Client: The target is a fibronectin type-III domain of human collagen alpha-1(XX).

Target sequence: PPRALTLAAVTPRTVHLTWQPSAGATHYLVRCSPASPKGEEEEREVQVGRPEVLLDGLEPGRDYEVSVQSLRGPEGSEARGIRARTPTLAP

Starting minibinder sequence: NGYGNLPPMTKKRRKKLLKRVKPGNFGLVITKRKKRYDIYFNGEPQFYILKKDEKEFERFKREFRKKAAQ

Co-folded model of the target and the binder:
């Protein structure tokens, strides 16, 4: 599982995550979904080659559950999760 | 909306995308919609795969993982 999963920055529509590179990993799988889905499910699955990701297109003032999994070919580690809340828009 | 008018996945489009995968520097985004998966690669829209075609979706993911791992 990825270590040191850190919420590096949060804006009203983005979440920036970093983590410690995993030995032997070929890439990483990131899953992001609203913590309280409303009707239509809005899950996003992102695969990146670097130990960081910028999740964009998010809604302001909403809680998201984000997980990161290290991948080595077809095999994946246990996932590491974090919860992030986007700020509301300024009045 | 974020998914616009994506074309359906075909063998040609899948193969073209997979040739562009370079280990260590890529971004694949799969957005799960009501009836389909929308595929973006390195910030660019690519194609969709219908949820009813789950075997094709799993094949795409498997092939992508192979390319990403070299």
């Amino acid at each position: 599982p990825p270590r040191a999963l850190t919420l590096a920055a949060v804006t009203p529509r983005t979440v920036h995550l970093t983590w410690q590179p995993s030995a032997g990993a070929t890439h990483y799988l990131v899953r992001c979904s609203p913590a309280s889905p409303k009707g239509e499910e809005e899950e996003r699955e992102v695969q990146v080659g670097r130990p960081e990701v910028l999740l964009d297109g998010l809604e302001p003032g909403r809680d998201y559950e984000v997980s990161v999994q290290s991948l080595r070919g077809p095999e994946g580690s246990e996932a590491r999760g974090i919860r992030a809340r986007t700020p509301t828009l300024a009045p | 909306n974020g998914y616009g008018n994506l074309p359906p996945m075909t063998k040609k489009r899948r193969k073209k995308l997979l040739k562009r995968v370079k280990p260590g520097n890529f971004g694949l985004v799969i957005t799960k919609r009501k009836k389909r998966y929308d595929i973006y690669f390195n910030g660019e829209p690519q194609f969709y795969i219908l949820k009813k075609d789950e075997k094709e979706f799993e094949r795409f993911k498997r092939e992508f993982r192979k390319k990403a791992a070299q």

Consultant: Every structure and outcome we discuss is a computed prediction, not a measurement.

Client: The first variant swaps binder glycine 2 to leucine, at a loop position with no lasting target contact. Would that hurt the binder's grip?

Consultant: No, predicted binding holds steady. Leu2 finds no stable contact either, so its hydrophobic side chain probably has nothing to work against. The starting design remains our baseline, the best so far on which each variant is built.

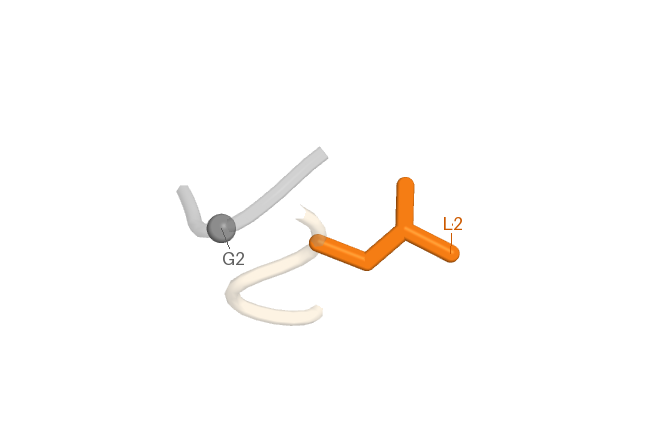
Glycine 2 to leucine, with the old residue gray and the new one orange; target residues, blue in close-ups, are too distant to appear here. Here and below, any dashes link polar atoms that lie close in one sampled model; the text goes by what most predictions agree on, which may be fewer bonds.

Client: Binder Lys32, in the first strand, lies against target Glu43 and forms both a salt bridge and a backbone hydrogen bond with it. Does lysine 32 to glutamine send binding up, down or leave it flat?

Consultant: Flat, by prediction. Gln32 keeps only the backbone bond, while binder Ile30 settles against target Glu45. The salt bridge appears dispensable, perhaps because water competes well for exposed charges.

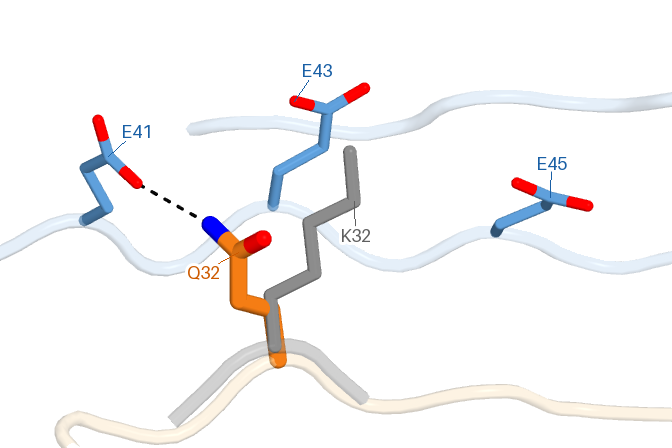
Lysine 32 to glutamine, with target Glu41, Glu43 and Glu45.

Client: Binder Ala68, in the second helix, rests on target His27. What does alanine 68 to leucine do to the strength of the complex?

Consultant: Nothing notable in the model. Leu68 still meets His27, but binder Phe64, Arg65 and Ala69 lose touch with target Gln47, Leu71 and Thr26, respectively. The extra bulk may nudge the helix away, though the contacts don't explain why that costs so little.

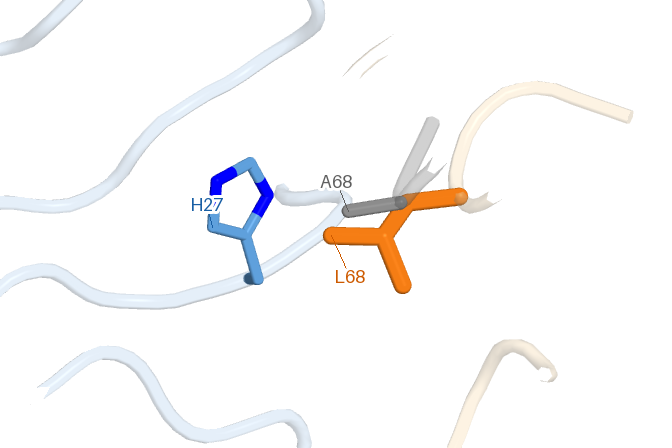
Alanine 68 to leucine, beside target His27.

Client: Back to binder Lys32 and its salt bridge with target Glu43. Is lysine 32 to arginine a help, a hindrance or neither?

Consultant: Neither, really, for predicted binding. Arg32 reproduces lysine's contacts, and binder Ile30 again meets target Glu45. One long, positive side chain seems to stand in for the other.

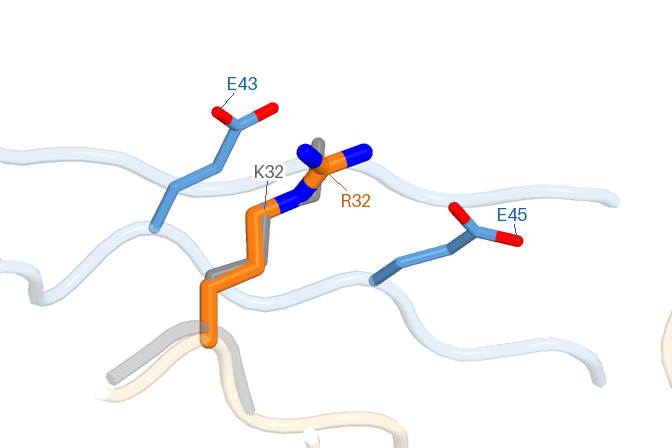
Lysine 32 to arginine, with target Glu43 and Glu45.

Client: Binder Lys16, in the first helix, has no regular partner on the target. Would lysine 16 to arginine loosen the grip?

Consultant: No, binding is expected to stay level. Arg16 keeps the charge and likewise stays out of the interface, so the target presumably sees little difference.

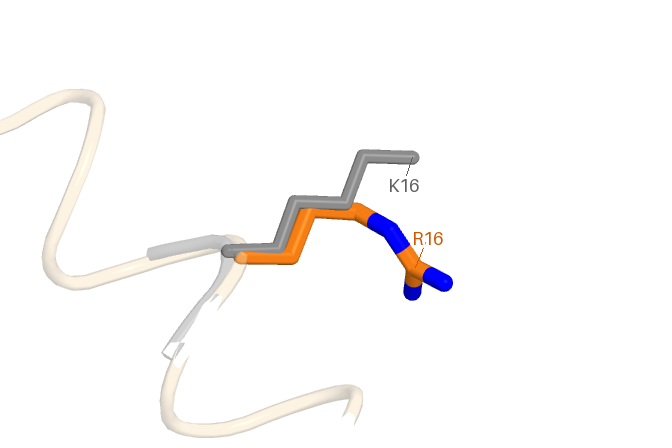
Lysine 16 to arginine, with no target residue near enough to show.

Client: Next is alanine 68 to valine, where the binder's second helix touches target His27. Up, down or flat?

Consultant: Predicted binding is flat. Val68 stays against His27, while binder Ala69 parts from target Thr26. Neither valine nor leucine improves on alanine, which suggests this spot has little use for more hydrophobic bulk.

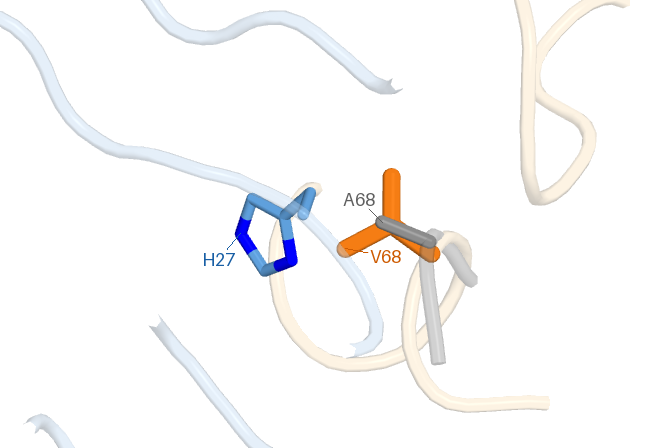
Alanine 68 to valine, next to target His27.

Client: What does lysine 32 to tyrosine do to the complex? It puts an aromatic ring where the binder has a charge paired with target Glu43.

Consultant: It strengthens it in the prediction, and this variant becomes the baseline. Tyr32 keeps the backbone bond to Glu43, lies against both Glu43 and Glu45 of the target, and hydrogen-bonds to Glu45. A tyrosine ring can cover the carbon stems of glutamates while its hydroxyl bonds to a carboxylate, which may be why it suits this acidic patch.

Elsewhere, binder Ile30 meets target Glu45, binder Arg33 forms a salt bridge with target Glu42, and binder Arg65 hydrogen-bonds to the backbone of target Gly73. The Ile30 contact also appears in neutral variants, so it is unlikely to explain the gain alone.

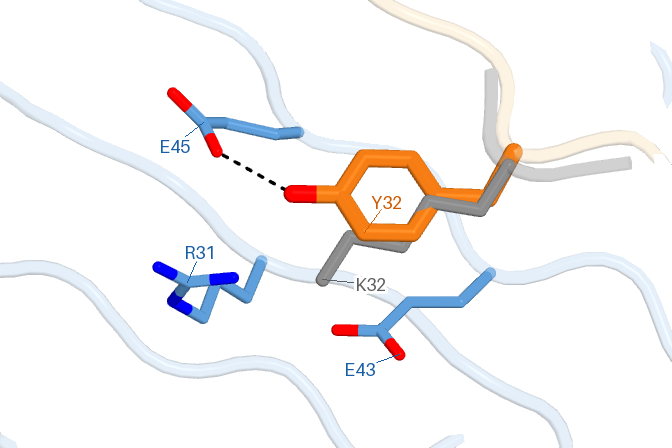
Lysine 32 to tyrosine, with target Arg31, Glu43 and Glu45.

Client: Next door on the strand, binder Thr31 only grazes target Glu42, Glu43 and Arg44. What is your verdict on threonine 31 to leucine?

Consultant: A help to predicted binding, so Leu31 joins Tyr32 in the baseline. Leucine nestles against target Arg44, whose long side chain offers a hydrocarbon stretch below its charged tip. That closer fit probably accounts for the gain, which comes even though binder Arg33 loses its salt bridge to target Glu42.

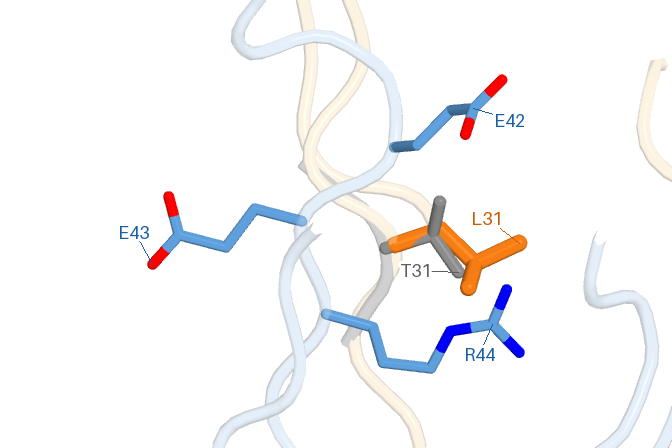
Threonine 31 to leucine, with target Glu42, Glu43 and Arg44.

Client: That leaves binder Arg33, in a loop, without a steady partner. Would arginine 33 to lysine hurt the grip?

Consultant: No, modelled binding holds steady. Lys33 just brushes target Glu42, and binder Asn25 comes to rest on target Arg50. Neither contact seems substantial enough to matter, and the baseline keeps Arg33.

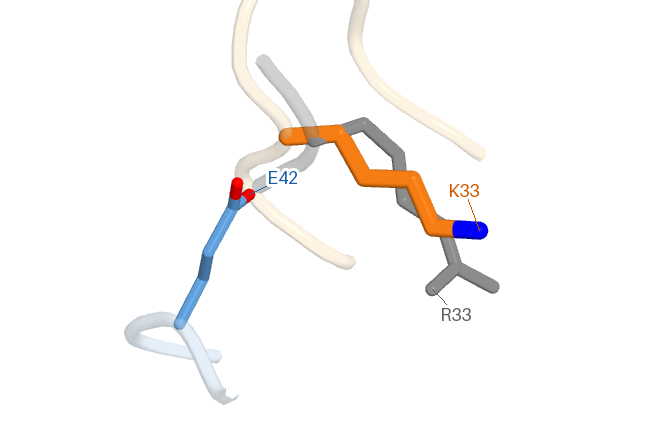
Arginine 33 to lysine, near target Glu42.

Client: In the baseline, the binder's loop residue Asn25 hardly reaches target Arg50. Up, down or flat for asparagine 25 to aspartate?

Consultant: Flat, as computed. Asp25 sits more firmly against Arg50, but no salt bridge appears despite the opposite charges. Any attraction may be offset by the cost of drawing a carboxylate partly out of water.

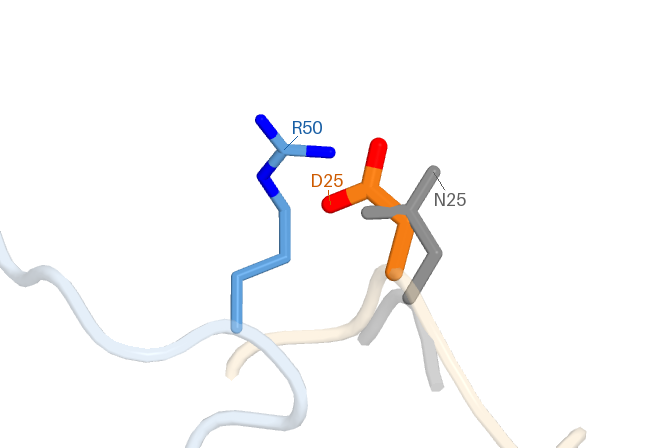
Asparagine 25 to aspartate, beside target Arg50.

Client: Binder Gly27, in the first strand, makes only glancing contact with target Gln47 and Val48. What does glycine 27 to glutamine do to the strength of the complex?

Consultant: It is predicted to strengthen it, and Gln27 enters the baseline. The new side chain lies against target Val46 and Val48, and binder Arg33 regains its salt bridge with target Glu42. Glutamine's methylene groups likely cover hydrophobic surface that glycine leaves bare. Replacing a flexible glycine may also steady the strand.

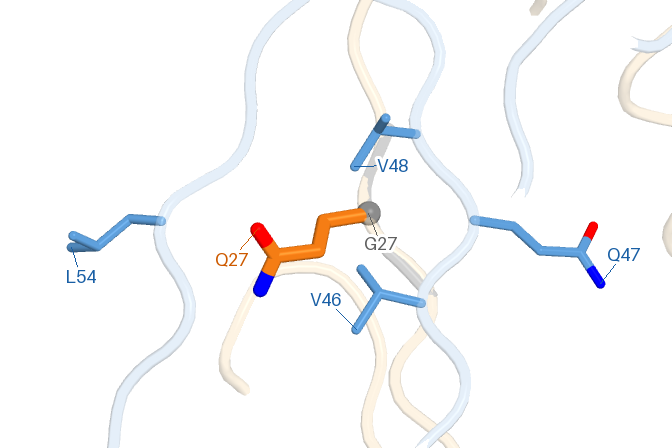
Glycine 27 to glutamine, with target Val46, Gln47, Val48 and Leu54.

Client: With binder Gln27 now resting on those two target valines, is glutamine 27 to proline a help, a hindrance or neither?

Consultant: A hindrance to predicted binding, so Gln27 stays. Pro27 only skims target Val46, Gln47 and Val48, and neighbouring binder Phe26 loses its backbone hydrogen bond to target Gly49. Proline's ring restricts the backbone and probably distorts the pairing between the chains. A new contact between binder Arg65 and target Gly73 does not make up for it.

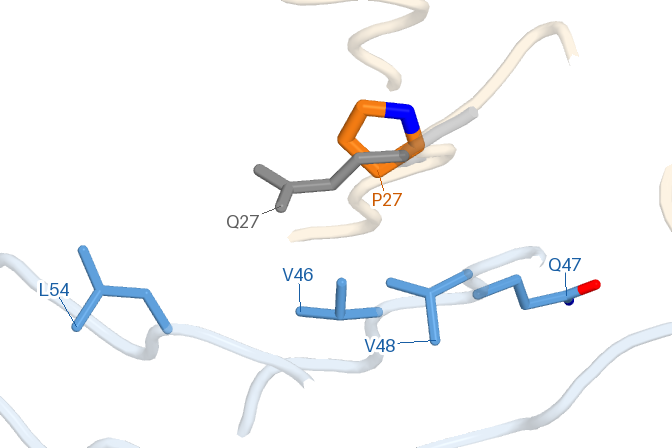
Glutamine 27 to proline, with target Val46, Gln47, Val48 and Leu54.

Client: Binder Lys35 sits in a loop with no persistent target contact. Would lysine 35 to asparagine weaken the grip?

Consultant: No, predicted binding is much the same. Asn35 also lacks a stable partner. Binder Tyr3 picks up a hydrogen bond to target Arg44, but the contacts don't reveal why that brings no benefit.

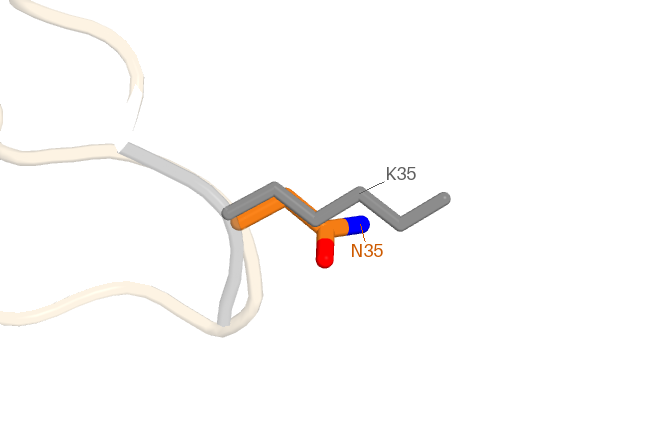
Lysine 35 to asparagine, with no target residue close enough to draw.

Client: Binder Tyr32 spans target Glu43 and Glu45. With Leu31 and Gln27 in place, how does swapping tyrosine 32 to lysine affect binding: up, down or flat?

Consultant: Down, in the prediction, so the baseline keeps Tyr32. Lys32 retains the backbone bond and packing with Glu43 and restores the salt bridge, but gives up both the packing and the hydrogen bond with Glu45. This supports the idea that tyrosine's reach to Glu45 is worth more than the charge pair.

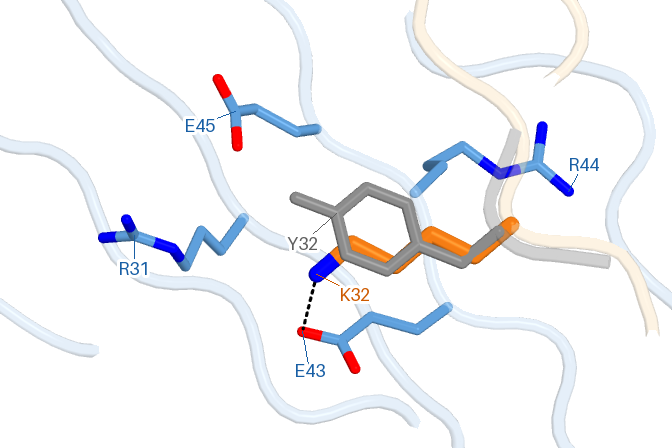
Tyrosine 32 to lysine, with target Arg31, Glu43, Arg44 and Glu45.

Client: Binder Lys61, in the second helix, forms a salt bridge with target Glu45. What does lysine 61 to glutamate do to the complex?

Consultant: Nothing notable to its computed strength, and Lys61 stays. Glu61 puts a negative charge near Glu45, but it also hydrogen-bonds to target Gln47, while binder Arg65 comes against target His27. Those gains may balance the repulsion, or the original salt bridge may simply contribute little.

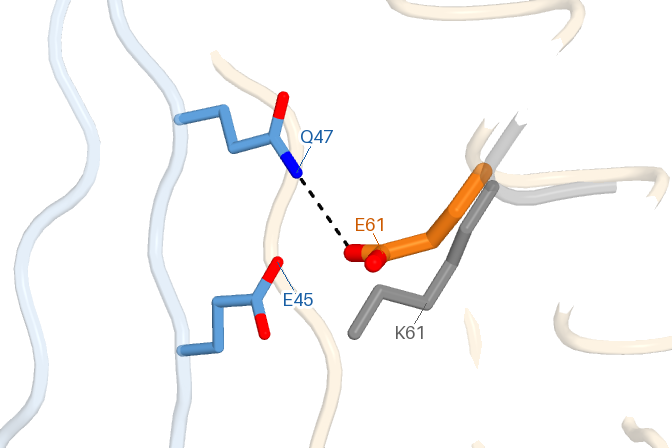
Lysine 61 to glutamate, with target Glu45 and Gln47.

Client: The binder's loop residue Phe26 touches target His27, Gln47, Val48 and Gly49, with a backbone hydrogen bond to Gly49. Your verdict on phenylalanine 26 to leucine?

Consultant: A hindrance to modelled binding, so Phe26 is retained. Leu26 keeps the backbone bond and still touches Val48 and Gly49, but no longer reaches His27 or Gln47. The broad aromatic ring apparently spans a surface that leucine is too small to cover.

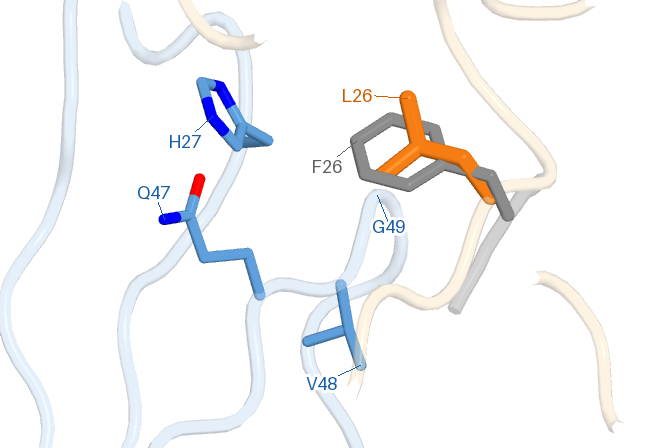
Phenylalanine 26 to leucine, with target His27, Gln47, Val48 and Gly49.

Client: Which design comes out best overall?

Consultant: The one combining lysine 32 to tyrosine, threonine 31 to leucine and glycine 27 to glutamine. Its predicted binding is far better than the starting design's, and its interface is modelled with confidence.

Final sequence: NGYGNLPPMTKKRRKKLLKRVKPGNFQLVILYRKKRYDIYFNGEPQFYILKKDEKEFERFKREFRKKAAQ

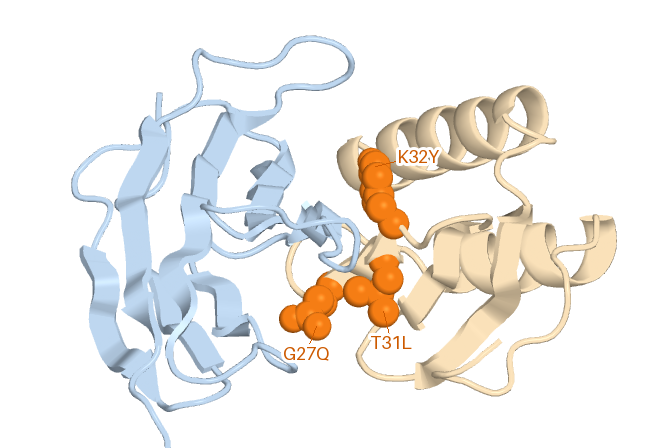
The whole final complex, with the target pale blue, the binder pale orange and the changed side chains Gln27, Leu31 and Tyr32 as orange spheres.

Client: So what does this target want from a binder?

Consultant: The predictions favor a binder strand running alongside the target's own. Backbone hydrogen bonds join binder Gly24, Phe26, Leu28, Ile30 and Tyr32 to target Arg50, Gly49, Gln47, Glu45 and Glu43, respectively.

Along that stretch, they favor side chains that cover the target's surface, even where it is charged. Binder position 26 does better with a broad aromatic ring reaching target His27 and Gln47. Position 27 benefits from a side chain, here glutamine, that lies over target Val46 and Val48. Position 31 suits a hydrophobic leucine against target Arg44, and position 32 a tyrosine that spans target Glu43 and Glu45 and hydrogen-bonds to the latter.

The binder's second helix adds contacts around target Thr26, His27, Gln47 and Leu71, though the swaps at binder positions 61 and 68 make little difference. Nor do the predictions reward the swaps away from the interface, or charge matching alone. They argue against proline at binder position 27, shrinking Phe26 to leucine, and trading Tyr32 for a lysine salt bridge.